# Swaps in a minibinder against a GIY-YIG domain

The target was the GIY-YIG catalytic domain protein from Peptostreptococcus anaerobius.

Target sequence: MFTYLIRCEDGSLYCGYTTDIANRYKKHKDGKGAKYTRNKKVKSLELYIELYSKSDAMRLEALIKNRFSKKEKEELINGDDSLIDQFQLDYKRIVRRPDMDILYT

Starting binder: NRASRFPISAENRRRAAEVLALVDELERQGELDGNEDNPTYRRAMELAGQIIRSPELRDPRVFSAIFEAAQ

Here is the predicted structure of the unmutated complex.
Amino acid sequence: MFTYLIRCEDGSLYCGYTTDIANRYKKHKDGKGAKYTRNKKVKSLELYIELYSKSDAMRLEALIKNRFSKKEKEELINGDDSLIDQFQLDYKRIVRRPDMDILYT
Amino acid sequence: NRASRFPISAENRRRAAEVLALVDELERQGELDGNEDNPTYRRAMELAGQIIRSPELRDPRVFSAIFEAAQ
């Protein structure tokens, strides 16, 4: 299970969750993801976080959407793991700016 | 038991239990992604948001404790 941040062409960030990061990112790029990403066009996948369960991934999605400012999302993207670690949620790893060609193979 | 170390309101305990039940329902439906058109997903996200915005969550350590208390 994955929680992720997508950057749109206008510089804004979209947070979501998925079981399949490559497939979900492709849907967003093709305009078949969320209303937000259909209207603003996708620029890049900035990070994803691998969780142990759907519950953890959805709770982290909700946390980011409701509690994080844009500045805090940018700081998380730039390597500040304490922004998540303070909430004591178990996660496997954070992958930043993944190589999308590898994810499609 | 981290839940016992923090004052967690009865209201947020009920919300957390409902969130976990809605996640179980999403699994039974076979839902693979955050689908904003799925009313089960929308309700789970709304309740989680209410918990996250509550005064109890000023302490970030309460985030995990609330859901442990609901399990």
């Amino acid at each position: 299970m994955f929680t992720y941040l997508i950057r749109c062409e206008d510089g804004s960030l979209y947070c979501g969750y998925t079981t399949d990061i490559a497939n979900r990112y492709k849907k967003h790029k093709d305009g078949k993801g969320a209303k937000y990403t259909r209207n603003k066009k996708v620029k890049s996948l900035e990070l994803y976080i691998e969780l142990y369960s759907k519950s953890d991934a959805m709770r982290l999605e909700a946390l980011i959407k409701n509690r994080f400012s844009k500045k805090e999302k940018e700081e998380l993207i730039n390597g500040d793991d304490s922004l998540i670690d303070q909430f004591q949620l178990d996660y496997k790893r954070i992958v930043r700016r993944p190589d999308m060609d590898i994810l499609y193979t | 038991n981290r839940a016992s170390r923090f004052p967690i309101s009865a209201e947020n305990r009920r919300r957390a239990a409902e969130v976990l039940a809605l996640v179980d329902e999403l699994e039974r439906q076979g839902e693979l992604d955050g689908n904003e058109d799925n009313p089960t997903y929308r309700r789970a996200m709304e309740l989680a948001g209410q918990i996250i915005r509550s005064p109890e969550l000023r302490d970030p350590r309460v985030f995990s404790a609330i859901f442990e208390a609901a399990q």

All structures here were modeled, and every binding outcome is a prediction drawn from them, not a measurement.

## Trial 1: Arg53Pro + Pro60Ala

Binder Arg53, in helix 2, hydrogen-bonded to target Asn66, while Pro60, in helix 3, rested against target Gln86 and Phe87. With both swaps, the binder was predicted to bind far more loosely. No reliable bound arrangement emerged. Proline lacks a backbone NH and may have disrupted helix 2, though either swap could have been responsible.

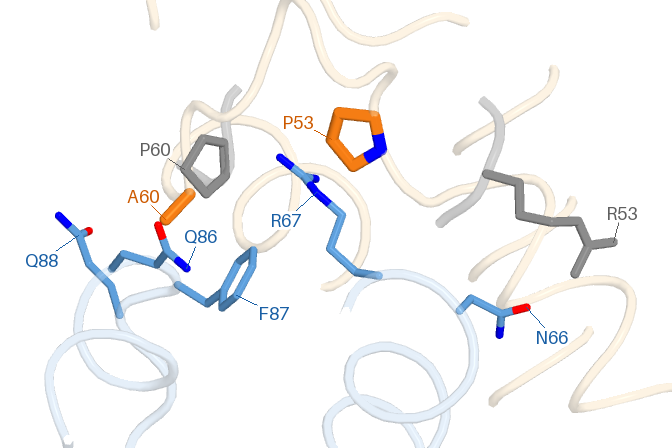
Arg53Pro + Pro60Ala near target Asn66, Gln86 and Phe87, with old side chains gray, new ones orange and target residues blue. Dashes in these pictures mark polar contacts in a single prediction; a bond that most other predictions lack is treated as absent in the text.

## Trial 2: Glu31Gln + Leu57Ile

These binder loop residues made backbone hydrogen bonds, Glu31 to target Lys54 and Leu57 to target Arg67. According to the model, the pair likely diminished binding. Ile57 kept its bond, but Gln31 only grazed target Tyr17, and binder Leu32 lost its bonds to target Thr19. A shifted loop was a plausible cause.

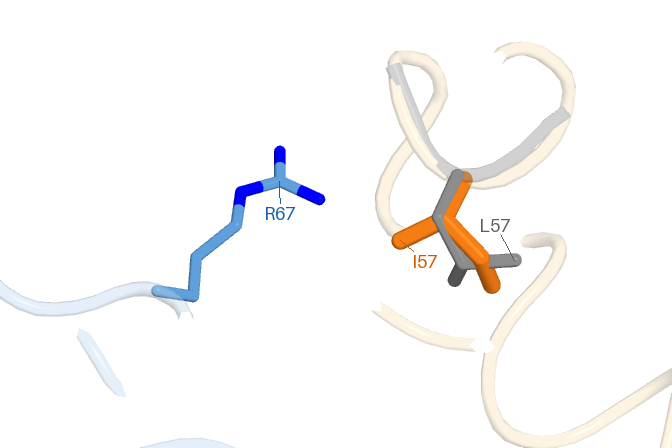
Leu57Ile beside target Arg67.

## Trial 3: Val23Ser + Phe63Val

Binder Val23, in helix 1, lay against target Lys54, Ser55 and Met58; binder Phe63, in helix 3, met target Arg59, Leu63, Phe87 and Leu89. The predicted verdict was strongly unfavorable. Ser23 hardly reached the target, and Val63 kept only target Leu63 and Phe87. Losing nonpolar surface at both sites probably mattered.

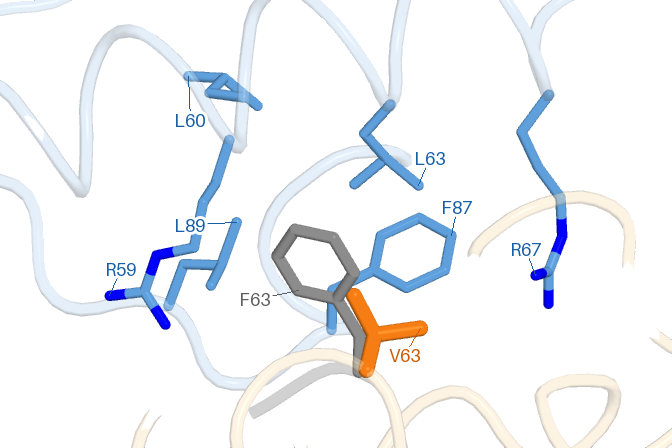
Phe63Val among target Arg59, Leu63, Phe87 and Leu89.

## Trial 4: Arg61Ser + Ser64Gly

In binder helix 3, Arg61 touched target Gln88, and Ser64 hydrogen-bonded to the backbone of target Phe87 and Gln88. Versus the template, the best design so far, this variant was predicted to be weaker. Ser61 still touched Gln88, but Gly64 had no hydroxyl for those bonds and may also have loosened the helix.

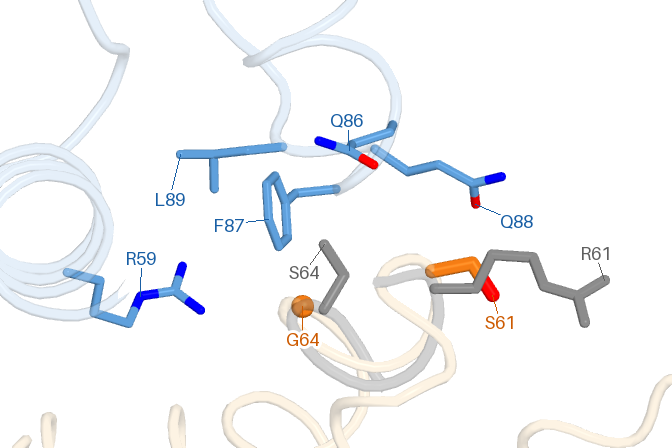
Arg61Ser + Ser64Gly near target Phe87 and Gln88.

## Trial 5: Leu57Phe + Phe63Met

Binder Leu57 bonded to target Arg67, and binder Phe63 filled the patch around target Leu63. Computed affinity was lower than the template's. Phe57 kept the bond and reached target Leu63 and Phe87, while Met63 lost Phe87. A neighboring ring apparently could not replace the original one.

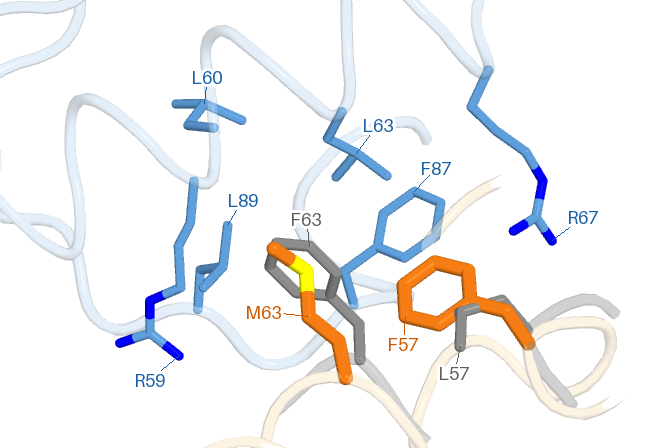
Leu57Phe + Phe63Met near target Leu63, Arg67 and Phe87.

## Trial 6: Val23Leu + Leu57Pro

Binder Val23 sat against target Lys54, Ser55 and Met58, with binder Leu57 over at target Arg67. Once swapped, the binder was expected to hold more loosely. Both new residues kept those contacts, but binder Leu26 left target Met58, and the loop at binder positions 31 and 32 lost backbone bonds. The larger Leu23 may have nudged helix 1 aside.

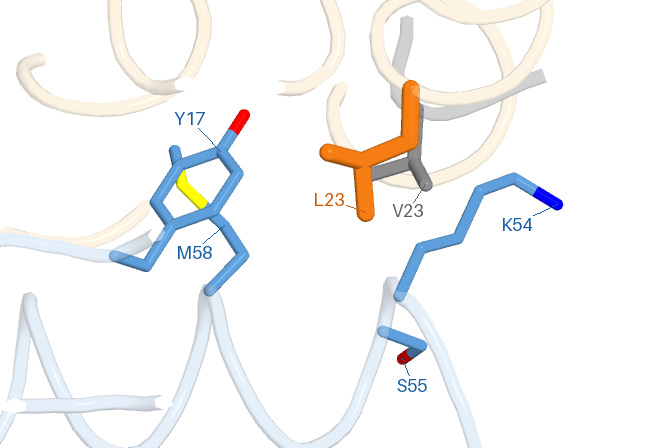
Val23Leu against target Lys54, Ser55 and Met58.

## Trial 7: Leu57Trp + Ser64Phe

Binder Leu57 hydrogen-bonded to target Arg67, and binder Ser64 to the backbone of target Phe87 and Gln88. The model suggested that these swaps greatly diminished binding. Trp57 only brushed Arg67, and Phe64 packed against target Leu63, Phe87 and Leu89. Extra bulk seemingly made a poor trade for the hydrogen bonds.

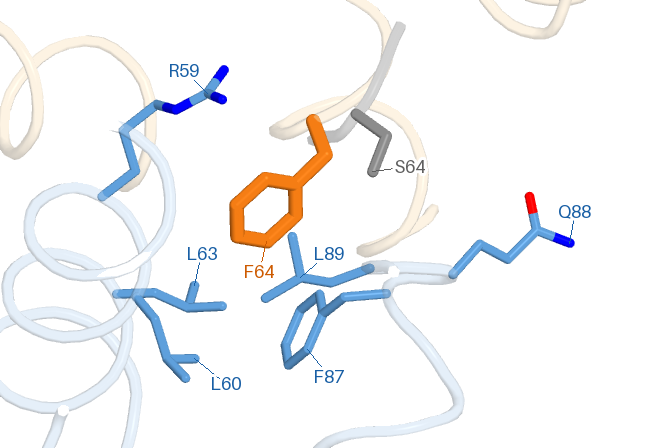
Ser64Phe near target Leu63, Phe87 and Leu89.

## Trial 8: Glu31Asp + Ala44Ile

Binder Glu31 made a backbone bond to target Lys54, while Ala44, in helix 2, scarcely met target Met58. The predicted verdict was neutral. Asp31 kept its bond and added one to target Tyr17, and Ile44 reached Met58. Binder Leu32 lost a bond to target Thr19, perhaps offsetting these gains. The template stayed unchanged.

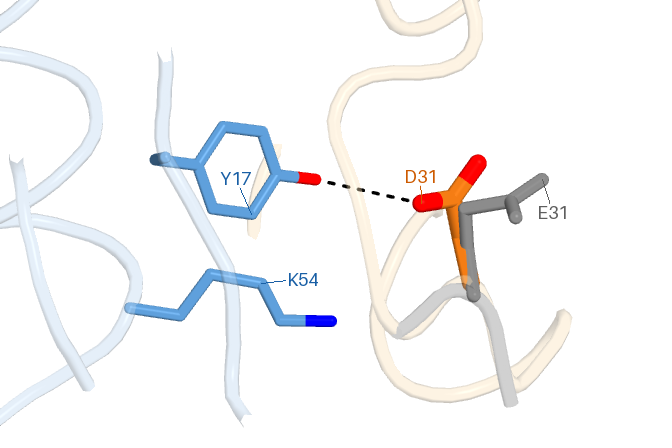
Glu31Asp near target Tyr17 and Lys54.

## Trial 9: Glu36Thr + Arg61Leu

Binder loop residue Glu36 lay along target Ala34 and Lys35, bonding to the latter's backbone; binder Arg61 touched target Gln88. Against the template, this was probably the weaker binder in the model. Leu61 kept its contact, but Thr36 seemed too short to hold the target. Both variants lacking Arg61 fared worse, so its loss may also have counted.

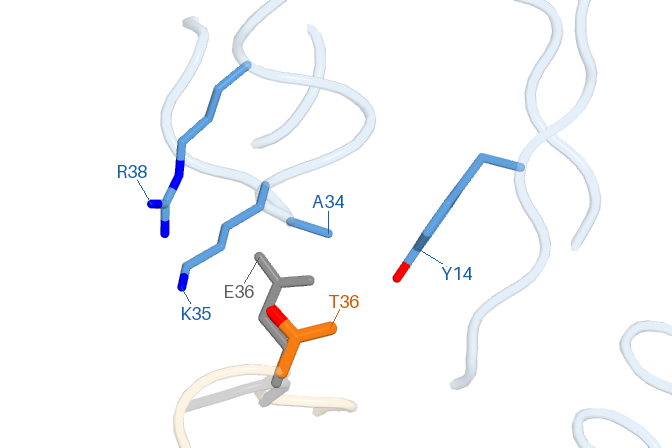
Glu36Thr near target Tyr14, Ala34 and Lys35.

## Trial 10: Arg2Gln + Tyr41Leu

Binder Arg2 hydrogen-bonded to target Gln88. Binder Tyr41, in helix 2, contacted target Tyr17, Met58 and Glu61, also bonding to Glu61. Predicted affinity fell. Gln2 found no stable partner, and Leu41 retained only Tyr17. Tyrosine's broad ring and hydroxyl probably suited this partly polar surface better.

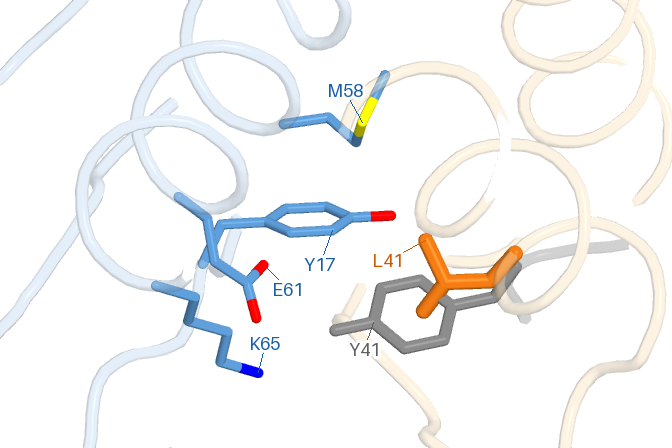
Tyr41Leu among target Tyr17, Met58 and Glu61.

## Trial 11: Arg2His + Gly49Gln

Binder Arg2 bonded to target Gln88, and Gly49, in helix 2, just skimmed target Asn66. With these swaps, the binder was predicted to bind about as before, and the template stood. Gln49 took over the Asn66 hydrogen bond from binder Arg53. His2 made no lasting contact, suggesting that Arg2 was dispensable and Tyr41Leu the costlier swap in trial 10.

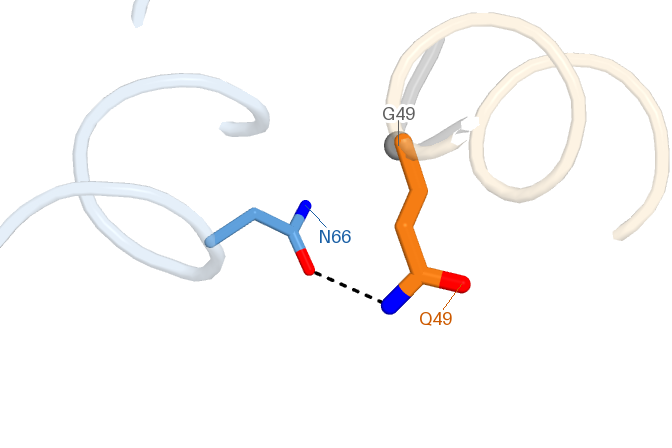
Gly49Gln beside target Asn66.

## Trial 12: Val23Ala + Asp33Glu

Binder Val23 touched target Lys54, Ser55 and Met58. Binder loop residue Asp33 hydrogen-bonded to target Tyr17 and Thr18, lay against Arg24 and formed a salt bridge with Lys27. By the model's account, the pair likely enhanced binding, and it became the template.

Glu33 gave up the Tyr17 bond but bridged both Arg24 and Lys27, plausibly through its longer reach. Ala23 touched only Ser55, while binder Leu26 gained target Lys54. Neither swap was tested alone.

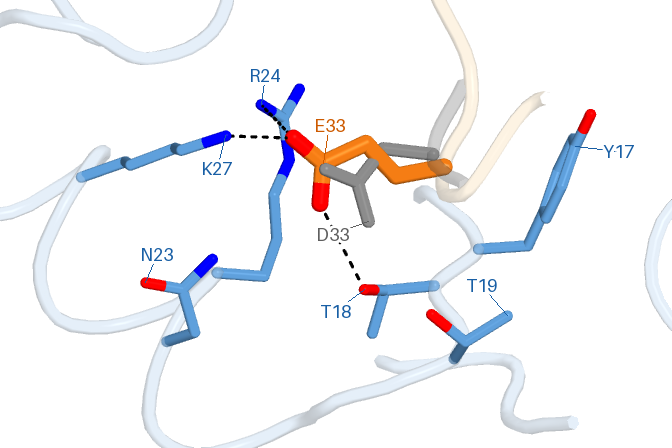
Asp33Glu near target Thr18, Arg24 and Lys27.

## Trial 13: Glu33Val + Ala48His

Binder Glu33 paired with target Arg24 and Lys27, while Ala48, in helix 2, hardly touched target Ala62. The computed verdict was sharply unfavorable. His48 reached target Arg59 and Ala62, but Val33 lost the salt bridges and the hydrogen bond to target Thr18. Leaving that basic patch without an acid probably hurt, though histidine may have contributed.

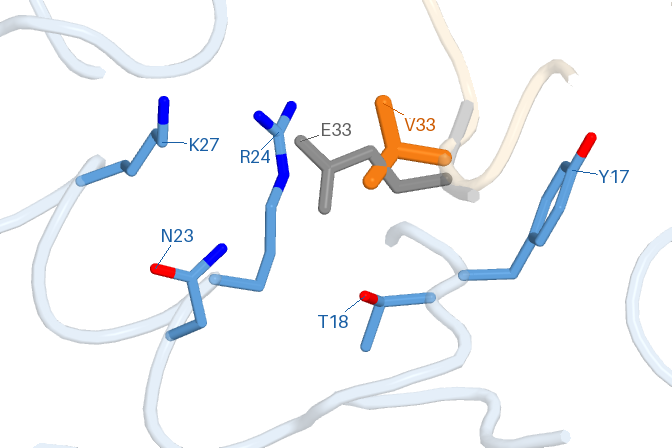
Glu33Val near target Thr18, Arg24 and Lys27.

## Trial 14: Ala48Ile + Gly49Ala

In binder helix 2, Ala48 and Gly49 only grazed target Ala62 and Asn66, respectively. Versus the template, this variant was predicted to be stronger, and it was carried forward.

Ile48 packed against target Met58, Arg59 and Ala62, and binder Tyr41 and Met45 also gained Met58. Isoleucine probably filled a nonpolar gap. Ala49 added no contact but may have steadied the helix, so the credit could be shared. Binder Arg53 lost its Asn66 bond, which was apparently expendable.

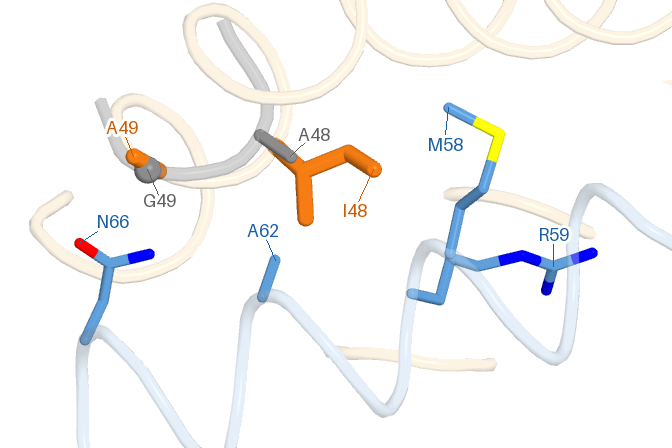
Ala48Ile + Gly49Ala facing target Met58, Arg59, Ala62 and Asn66.

## Trial 15: Gly34Ser + Gln50Glu

Binder loop residue Gly34 paired backbone to backbone with target Tyr17; Gln50, in helix 2, had no consistent partner. Modeled affinity was about the same, so neither swap was kept. Ser34 preserved the pairing and added hydrogen bonds to target Tyr17 and Glu61, while Glu50 stayed unengaged. The contacts did not explain the lack of gain.

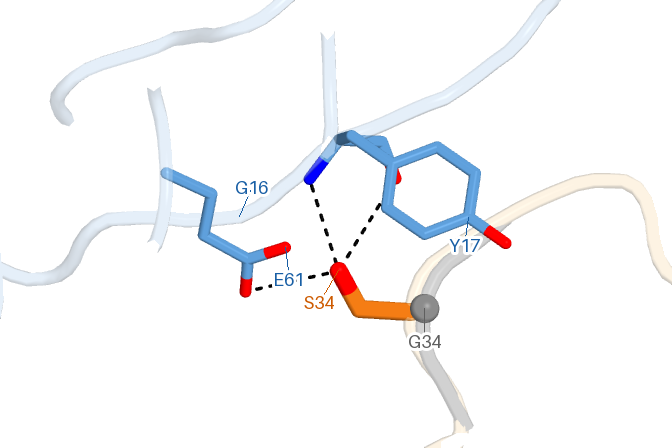
Gly34Ser near target Tyr17 and Glu61.

## Trial 16: Leu32Pro + Gln50Glu

Binder Leu32 held target Thr19 through backbone hydrogen bonds, and binder Gln50 was free. After the swaps, the binder was expected to bind much as before, and the template remained. Pro32 kept the bonds and Glu50 again found no partner. Position 32 seemed to depend more on backbone placement than on its side chain.

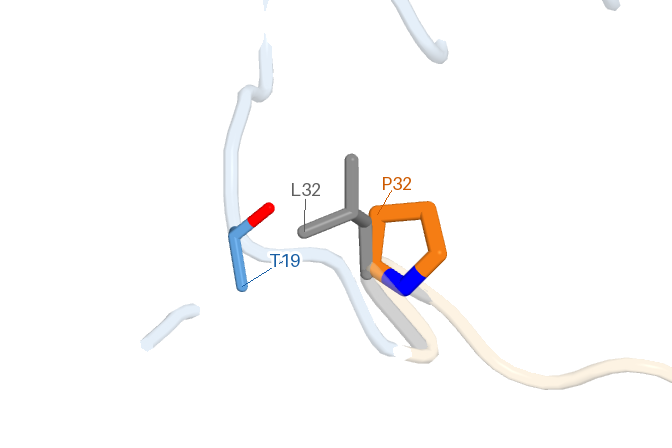
Leu32Pro beside target Thr19.

## Trial 17: Leu26Lys + Glu27Gln

In binder helix 1, Leu26 touched target Lys54 and Met58, and Glu27 touched Lys54. The model indicated that the pair likely diminished binding. Both new residues still met Lys54, but Lys26 and binder Tyr41 lost Met58. Adding positive charge and removing an acid beside a target lysine was probably unhelpful too.

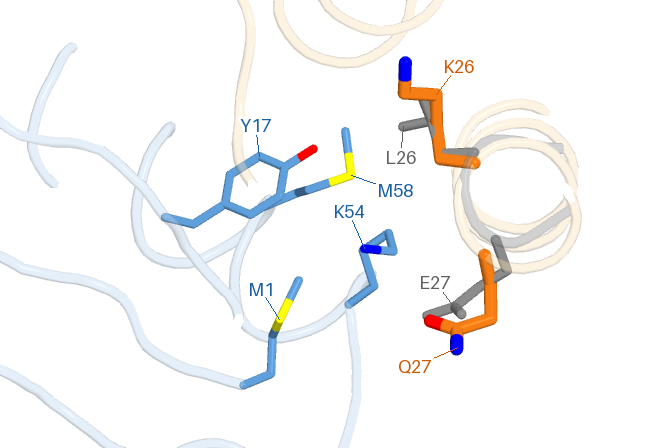
Leu26Lys + Glu27Gln near target Lys54 and Met58.

## What the predictions favor

The best design came from trial 14 and carried Val23Ala + Asp33Glu + Ala48Ile + Gly49Ala. It was predicted to bind better than the start, with a confidently modeled interface.

Final binder: NRASRFPISAENRRRAAEVLALADELERQGELEGNEDNPTYRRAMELIAQIIRSPELRDPRVFSAIFEAAQ

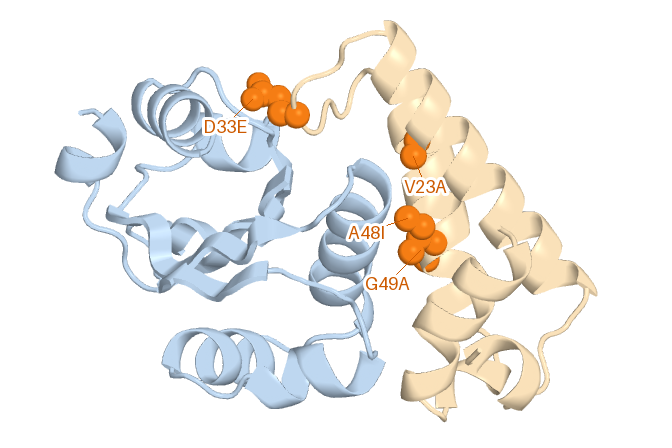
The final complex, with the target pale blue, the binder pale orange and side chains differing from the start as orange spheres.

Because swaps came in pairs, single-position preferences remained inferences. The predictions favored a long acid at binder position 33, facing target Arg24 and Lys27, within a loop whose backbone held target Tyr17 and Thr19. Along the target helix bearing Met58 and Ala62, they favored nonpolar packing from binder Leu26 and Ile48, the ring and hydroxyl of Tyr41, and small alanines at 23 and 49. Binder Met45 and Ile52 also packed there but were never varied. Near target Leu63 and Phe87, they favored binder Phe63 for packing and Ser64 for backbone hydrogen bonds.

Binder positions 2, 32, 34 and 50 tolerated some change. The predictions argued against proline at 53, an uncharged residue at 33, lysine at 26, bulk at 64 and shrinking Tyr41 or Phe63. Every variant replacing binder Leu57, Glu36 or Arg61 also fared worse, and added contacts alone did not guarantee better predicted binding.